# A minibinder and its interface with a DUF192 protein

The target was a DUF192 domain-containing protein from a Chloroflexota bacterium: MVPPGLRWVGLLLLLGALACRSGDASTPRFPSRTPTASPAPPSPAPTPSPQQPVVVLEGVPFAVELAITPQERARGLAGRERLESGQGMLFLFEADGTPGFWMRGMLISLDMVWLDARGVVVGVTPDVPPVAPDASAPLYFPPRPVRYVLEIAAGRAAAAGIRPGSQAVFRGVPLPEGER

The starting design was a 66-residue minibinder: MSERERILEELDRYLNIRVFESIRALEAAQGVLDVLIALKKGEISAEEAQRRLDELKEKYPEVFQN

All structures and outcomes here were computed predictions, and none was measured.

The site centred on target W102. A binder loop between two helices hydrogen-bonded to the target backbone at A74, G100 and W102. Within that loop, R18 paired with target E151, V19 lay against target R73, F91, F93 and F101, and F20 met target W102 and L139. The binder's first helix reached target R104, while its second ran along the target loop from D134 to F141.

## The central loop and its flanking helices

The first candidate, with D12->E and L15->A in the first helix, was predicted to be a weaker binder than the starting design. Glutamate kept the salt bridge to target R104, but alanine only grazed target W102 and R104, where leucine had rested. The lost packing seemed the likelier cause, though the changes were not separated.

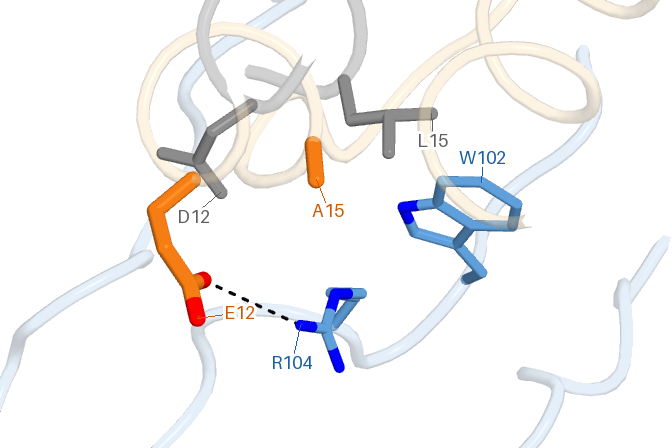
Binder changes L15->A and D12->E, with old side chains gray, new ones orange, and target W102 and R104 blue. Throughout, dashed lines are the polar contacts of just the one model drawn; a bond that most other predictions lack is treated as absent in the text.

The prediction for I17->V in the loop and L26->V in the second helix was that they strengthened binding. V17 preserved the contact with target A74 and the backbone hydrogen bond to target W102, while V26 kept target L139 but lost F141. These contacts did not explain the gain. Both valines were carried forward.

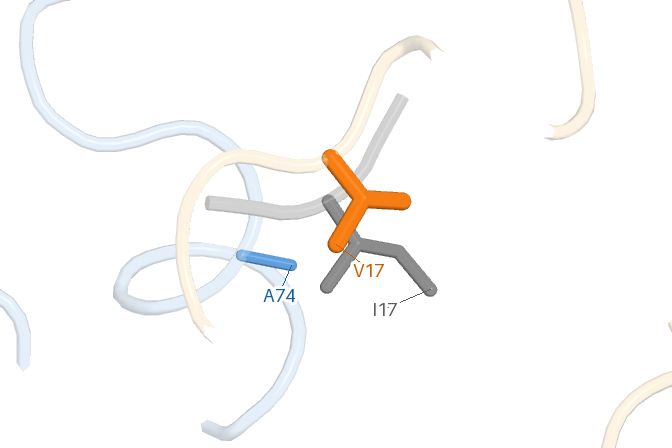
Binder change I17->V beside target A74.

Once V19->Q and F20->T were introduced, the modelled binder became far weaker than the best design so far. It could not be placed reliably on the target. Valine had faced a cluster of target phenylalanines, and F20 had covered target W102 and L139, so polar replacements probably suited these oily surfaces poorly.

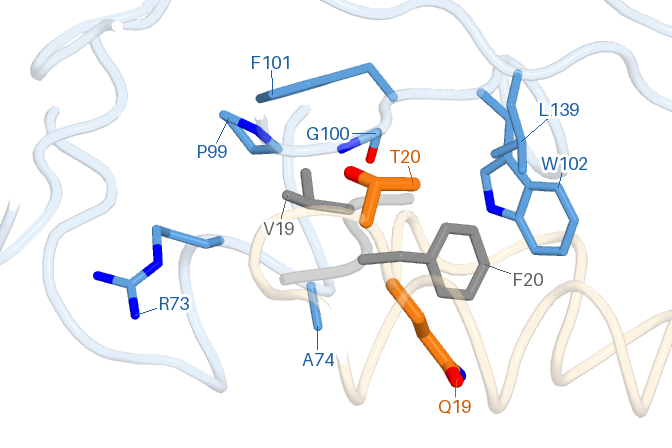
Binder changes V19->Q and F20->T near target R73, F101, W102 and L139.

Predicted affinity fell sharply following R18->T and L33->S. Threonine still hydrogen-bonded to the target backbone, but lacked arginine's salt bridge to target E151 and its packing against target R75, A78 and M106. Serine gave up leucine's hold on target W102 and S136, and binder I37 left target D134. Either shortened side chain could have been costly.

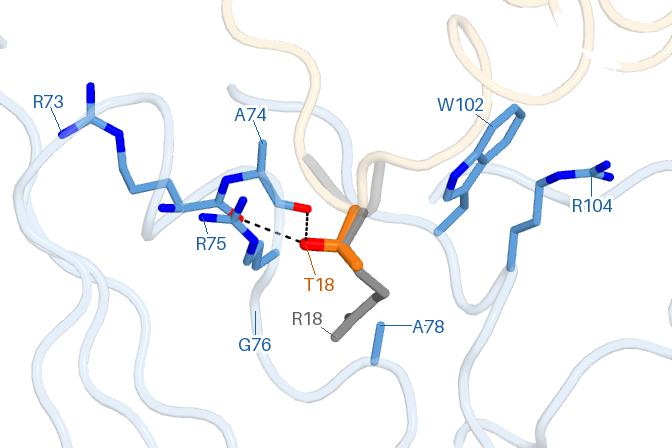
Binder change R18->T among target R73, A74, R75, A78 and W102.

In the model, I23->L and L36->F, both in the second helix, made the binder stickier toward the target. Position 23 had no lasting contact before or after. L36 had only brushed target R104 and P133, whereas phenylalanine settled against target D134, which binder K40 ceased to touch. The broader ring may have filled this edge better. Both changes were kept.

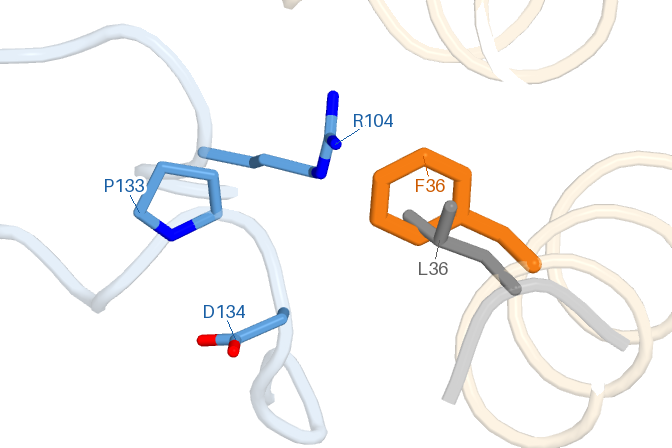
Binder change L36->F beside target R104, P133 and D134.

## The rim and the target's N-terminal segment

The candidate with N16->D and V63->A was a stronger predicted binder than the best design so far. At the start of the binder loop, an asparagine that had skimmed target A74 and R104 became an aspartate forming a salt bridge with target R75. In the binder's tail, A63 lightly touched target V9, where valine had had no regular partner. The pose shifted, and binder K40 regained target D134. The new charge pair was a plausible contributor, and both changes were carried forward.

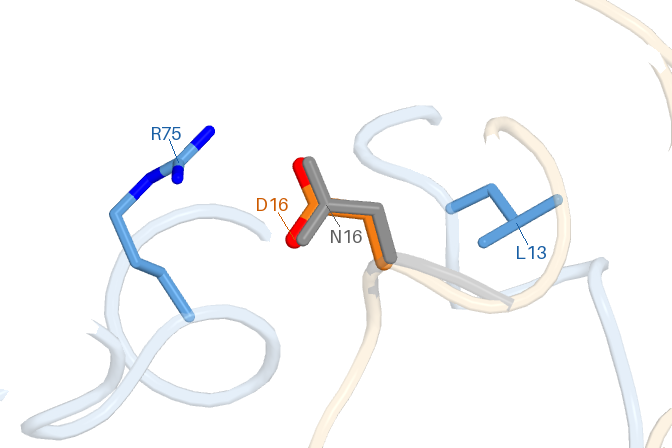
Binder change N16->D near target L13 and R75, with the old binder laid onto the new pose.

A25->G and Q30->I, in the second helix, were predicted to weaken binding. Glycine lost alanine's faint contacts with target W8, V9 and L12, while isoleucine met target L139 as glutamine had. The binder moved, and its E21 gained packing against target R73. Glycine's flexibility may also have made the helix less stable.

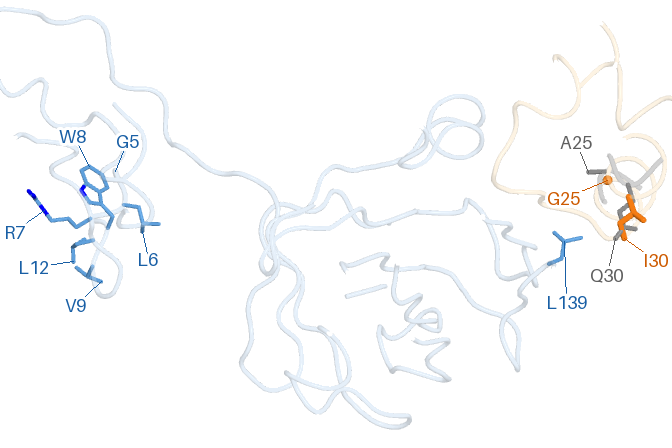
Binder changes Q30->I and A25->G near target W8, V9, L12 and L139.

With L15->A and V26->L in place, the binder became far weaker in the prediction. A15 held on to target R104 but lost W102. Binder V26, which by then reached both target L139 and F141, gave way to a leucine touching only L139. In the altered pose, binder Q30 lost target L139, while binder L33 gained target R104. Both candidates containing A15 had fared worse, which suggested a use for leucine's reach without isolating it.

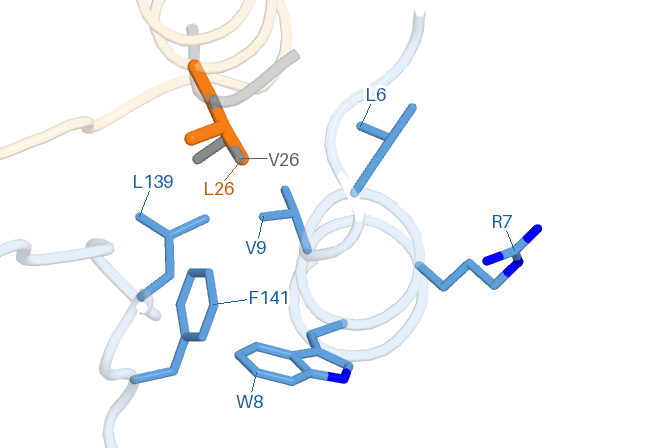
Binder change V26->L near target W8, L139 and F141.

## The surface around target W102 and L139

Computed affinity dropped steeply following F20->Y and A29->Q. In the best design so far, loop residue F20 and helix residue A29 both touched target W8. Tyrosine retained target W102, L139 and the backbone bond to G100 but lost W8, and glutamine lay against target W102 instead of W8. Binder Q30, L33 and I37 each lost a contact, as though the added bulk had displaced the second helix.

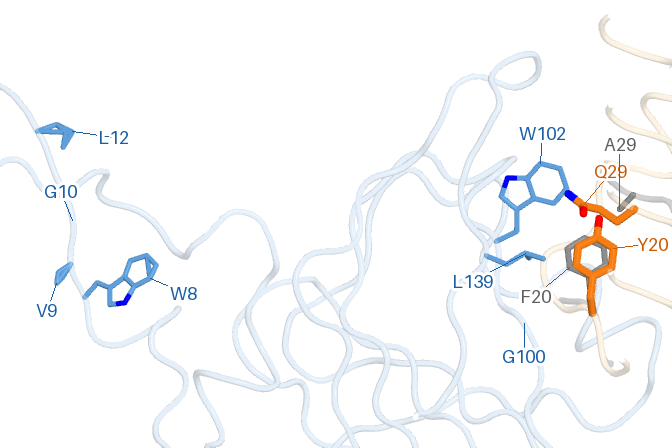
Binder changes F20->Y and A29->Q among target W8, G100, W102 and L139.

F20->W with A29->F rendered the modelled binder much less sticky. Tryptophan kept target L139 and the backbone bond but lost target W8 and W102, while F29 took up W102 and L139. Again the pose moved, and binder Q30, L33 and I37 lost contacts. Two enlarged side chains probably competed for limited room.

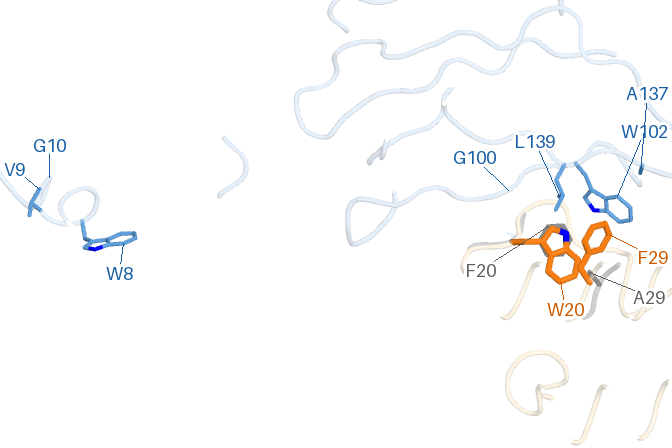
Binder changes F20->W and A29->F among target W8, G100, W102 and L139.

The V17->W and D34->S candidate was a weaker predicted binder than the best design so far. Tryptophan merely repeated valine's contacts with target A74 and W102, and position 34 had no stable partner in either form. Binder V19 gained a backbone bond to target A74 but lost target F93, suggesting that the large ring had nudged the loop.

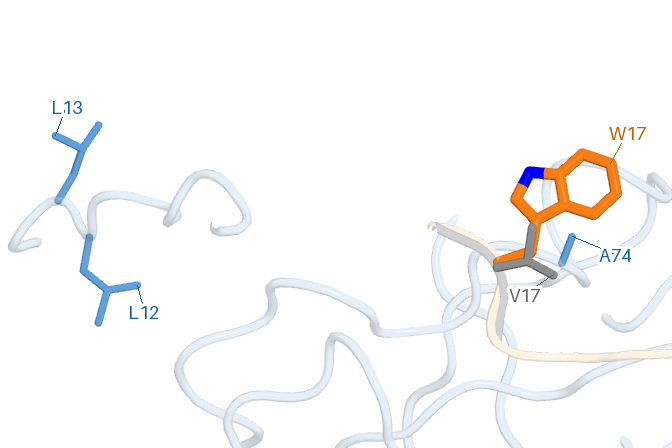
Binder change V17->W near target L12, L13 and A74.

The prediction for L23->I and L33->R was that they greatly weakened binding. I23 only grazed target T98. Arginine exchanged leucine's packing against target W102 and S136 for a hydrogen bond to the backbone of target A137. The shifted binder gained some contacts, but its L15, V19 and F36 lost target R104, F91 and D134, respectively. A polar bond seemed a poor substitute for nonpolar cover over the tryptophan.

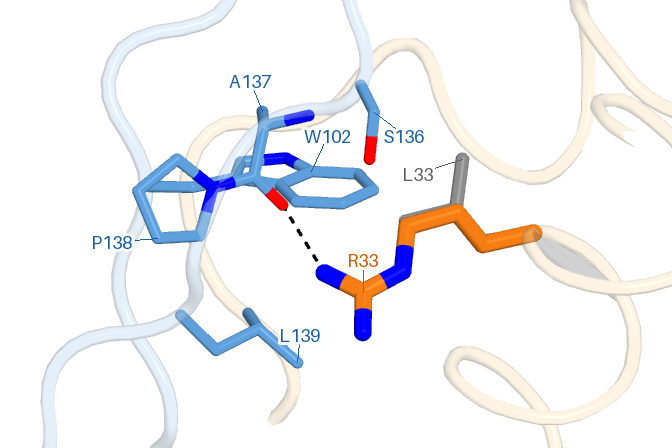
Binder change L33->R near target W102, S136 and A137, with the old binder laid onto the new pose.

Once V26->Y and A63->Y were introduced, the design became a weaker binder in the model. Y26 touched target L139 but not F141, and Y63 lost alanine's light contact with target V9. Binder Q30 also came away from target L139. The space at position 26 may have suited a compact, branched side chain better than a ring.

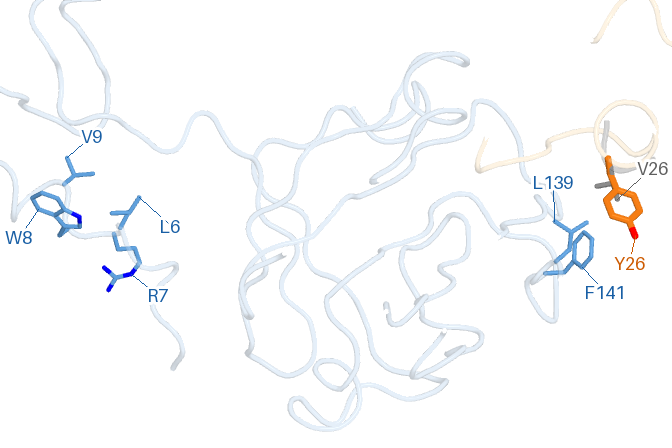
Binder change V26->Y near target W8, V9, L139 and F141.

Expected affinity decreased greatly following F20->L and F36->W. Leucine kept target G100, W102 and L139 but missed W8. Tryptophan reached target P133 as well as D134, yet binder I37 and K40 lost their packing on that same target loop. Either the missing ring at position 20 or crowding around position 36 could have been responsible.

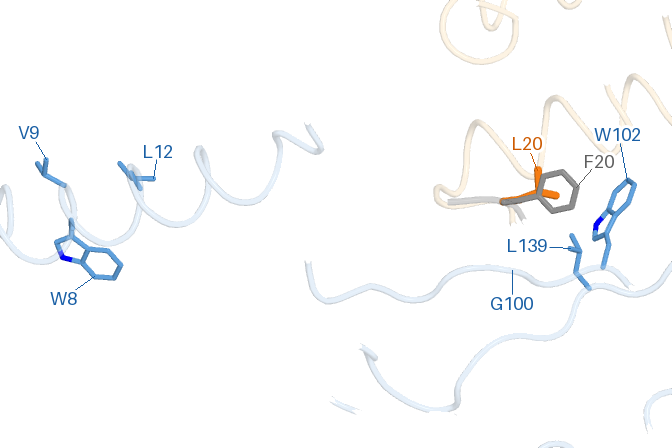
Binder change F20->L among target W8, G100, W102 and L139.

V26->Y, this time with N66->I, left the binder far less sticky in the prediction. As before, Y26 missed target F141 and binder Q30 lost target L139, strengthening the suspicion against tyrosine here. The binder's terminal residue made no lasting contact in either form, so the contacts did not explain why this pairing cost more.

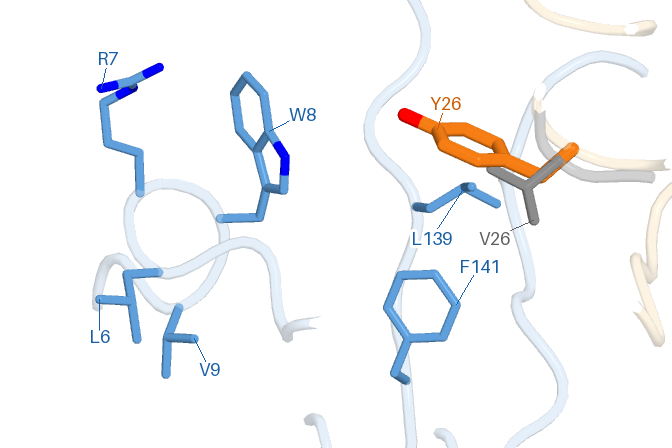
Binder change V26->Y beside target L6, R7, W8, V9, L139 and F141.

## The loop anchors and the helix faces

The candidate with R18->I and F20->Y was predicted to be a far weaker binder than the best design so far. No dependable pose emerged, leaving its contacts unknown. Isoleucine could supply neither arginine's charge for target E151 nor its side-chain hydrogen bond to the backbone of target W102, and tyrosine added a hydroxyl to a ring that had sat among hydrophobic residues. Both may have contributed.

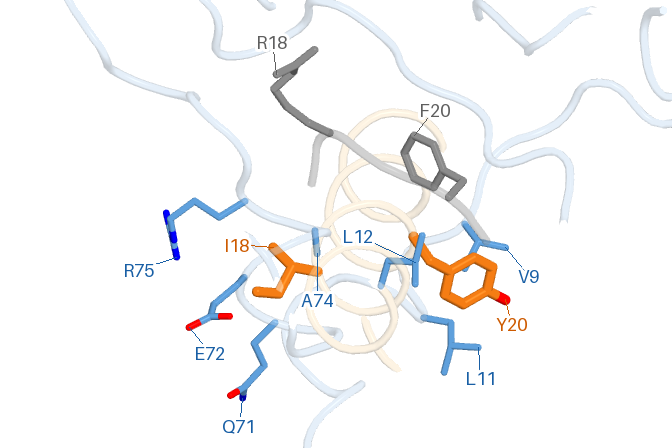
Binder changes R18->I and F20->Y near target L11, L12, A74 and R75, with the variant laid onto the earlier design's pose.

R13->Y and A63->L were predicted to leave binding about unchanged. In the first helix, R13 had had no regular partner, whereas tyrosine lay against target P4 and G5 and hydrogen-bonded to the target backbone at P3 and G5. L63 met target W8 in place of alanine's glancing contact with V9. These additions brought no clear benefit, perhaps because this end of the target was mobile, and neither change was kept.

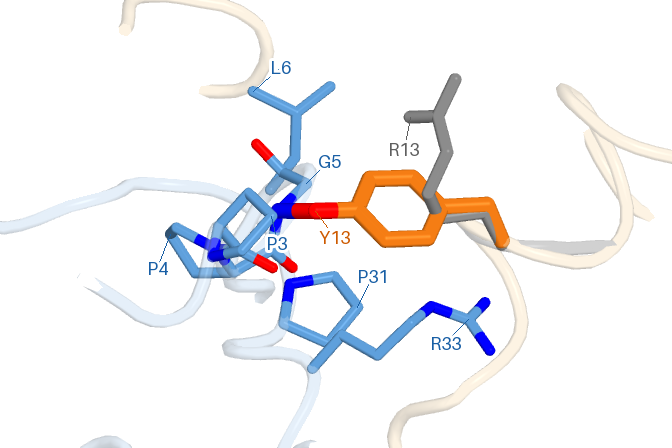
Binder change R13->Y near target P3, P4 and G5, with the old binder laid onto the new pose.

With A29->T and D34->E introduced, the modelled binder became much weaker. The pose shifted, and position 29 traded target W8 for W102, while position 34 still had no consistent contact. Glutamine and phenylalanine had made the same trade, suggesting little room at position 29, although each had come with a second change.

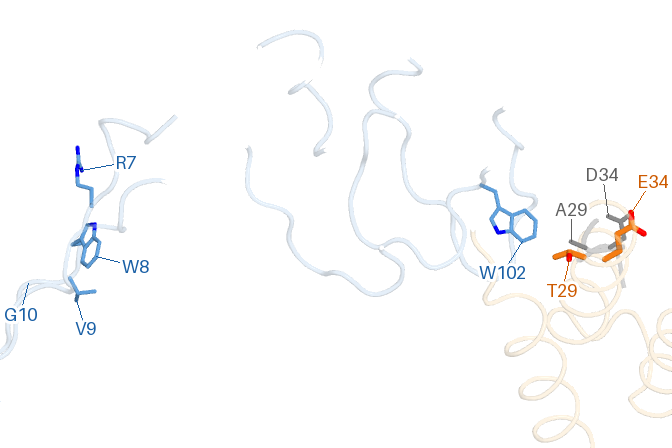
Binder changes A29->T and D34->E near target W8, V9 and W102.

## The whole interface

The best design overall carried N16->D, I17->V, I23->L, L26->V, L36->F and V63->A. It was predicted to bind far better than the starting design, with a confidently modelled interface.

Its sequence was: MSERERILEELDRYLDVRVFESLRAVEAAQGVLDVFIALKKGEISAEEAQRRLDELKEKYPEAFQN

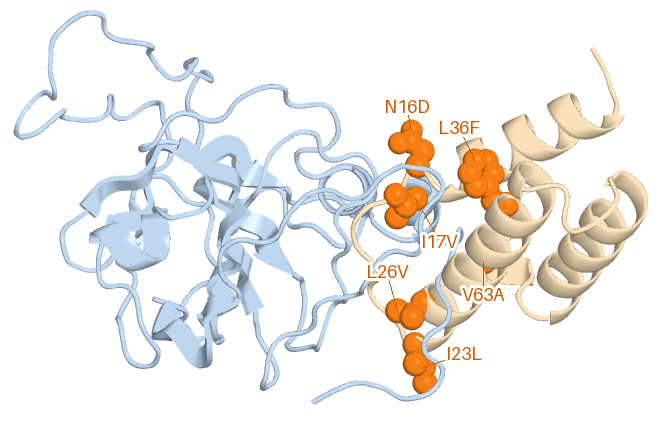
The final complex, with the target pale blue, the binder pale orange, and side chains that differ from the start as orange spheres.

The predictions favored a binder loop hydrogen-bonded to the target backbone, with side chains matched to each patch. Acidic D16 faced target R75, long and basic R18 reached target E151, and compact V17 and V19 met target A74 and the phenylalanine cluster, respectively. The plain ring of F20 fitted among target W8, W102 and L139. Binder D12 and E21 added salt bridges to target R104 and R73.

On the binder's helices, the predictions favored leucines at 15 and 33 against target W102, valine at 26 beside target L139 and F141, a small alanine at 29, and F36 and I37 against the target loop around D134. Because changes came in pairs, these individual preferences remained inferences. The predictions argued against replacing binder R18 or F20, putting polar groups at 19 or 33, trimming L15, placing glycine at 25, or adding bulk at 17, 26 or 29.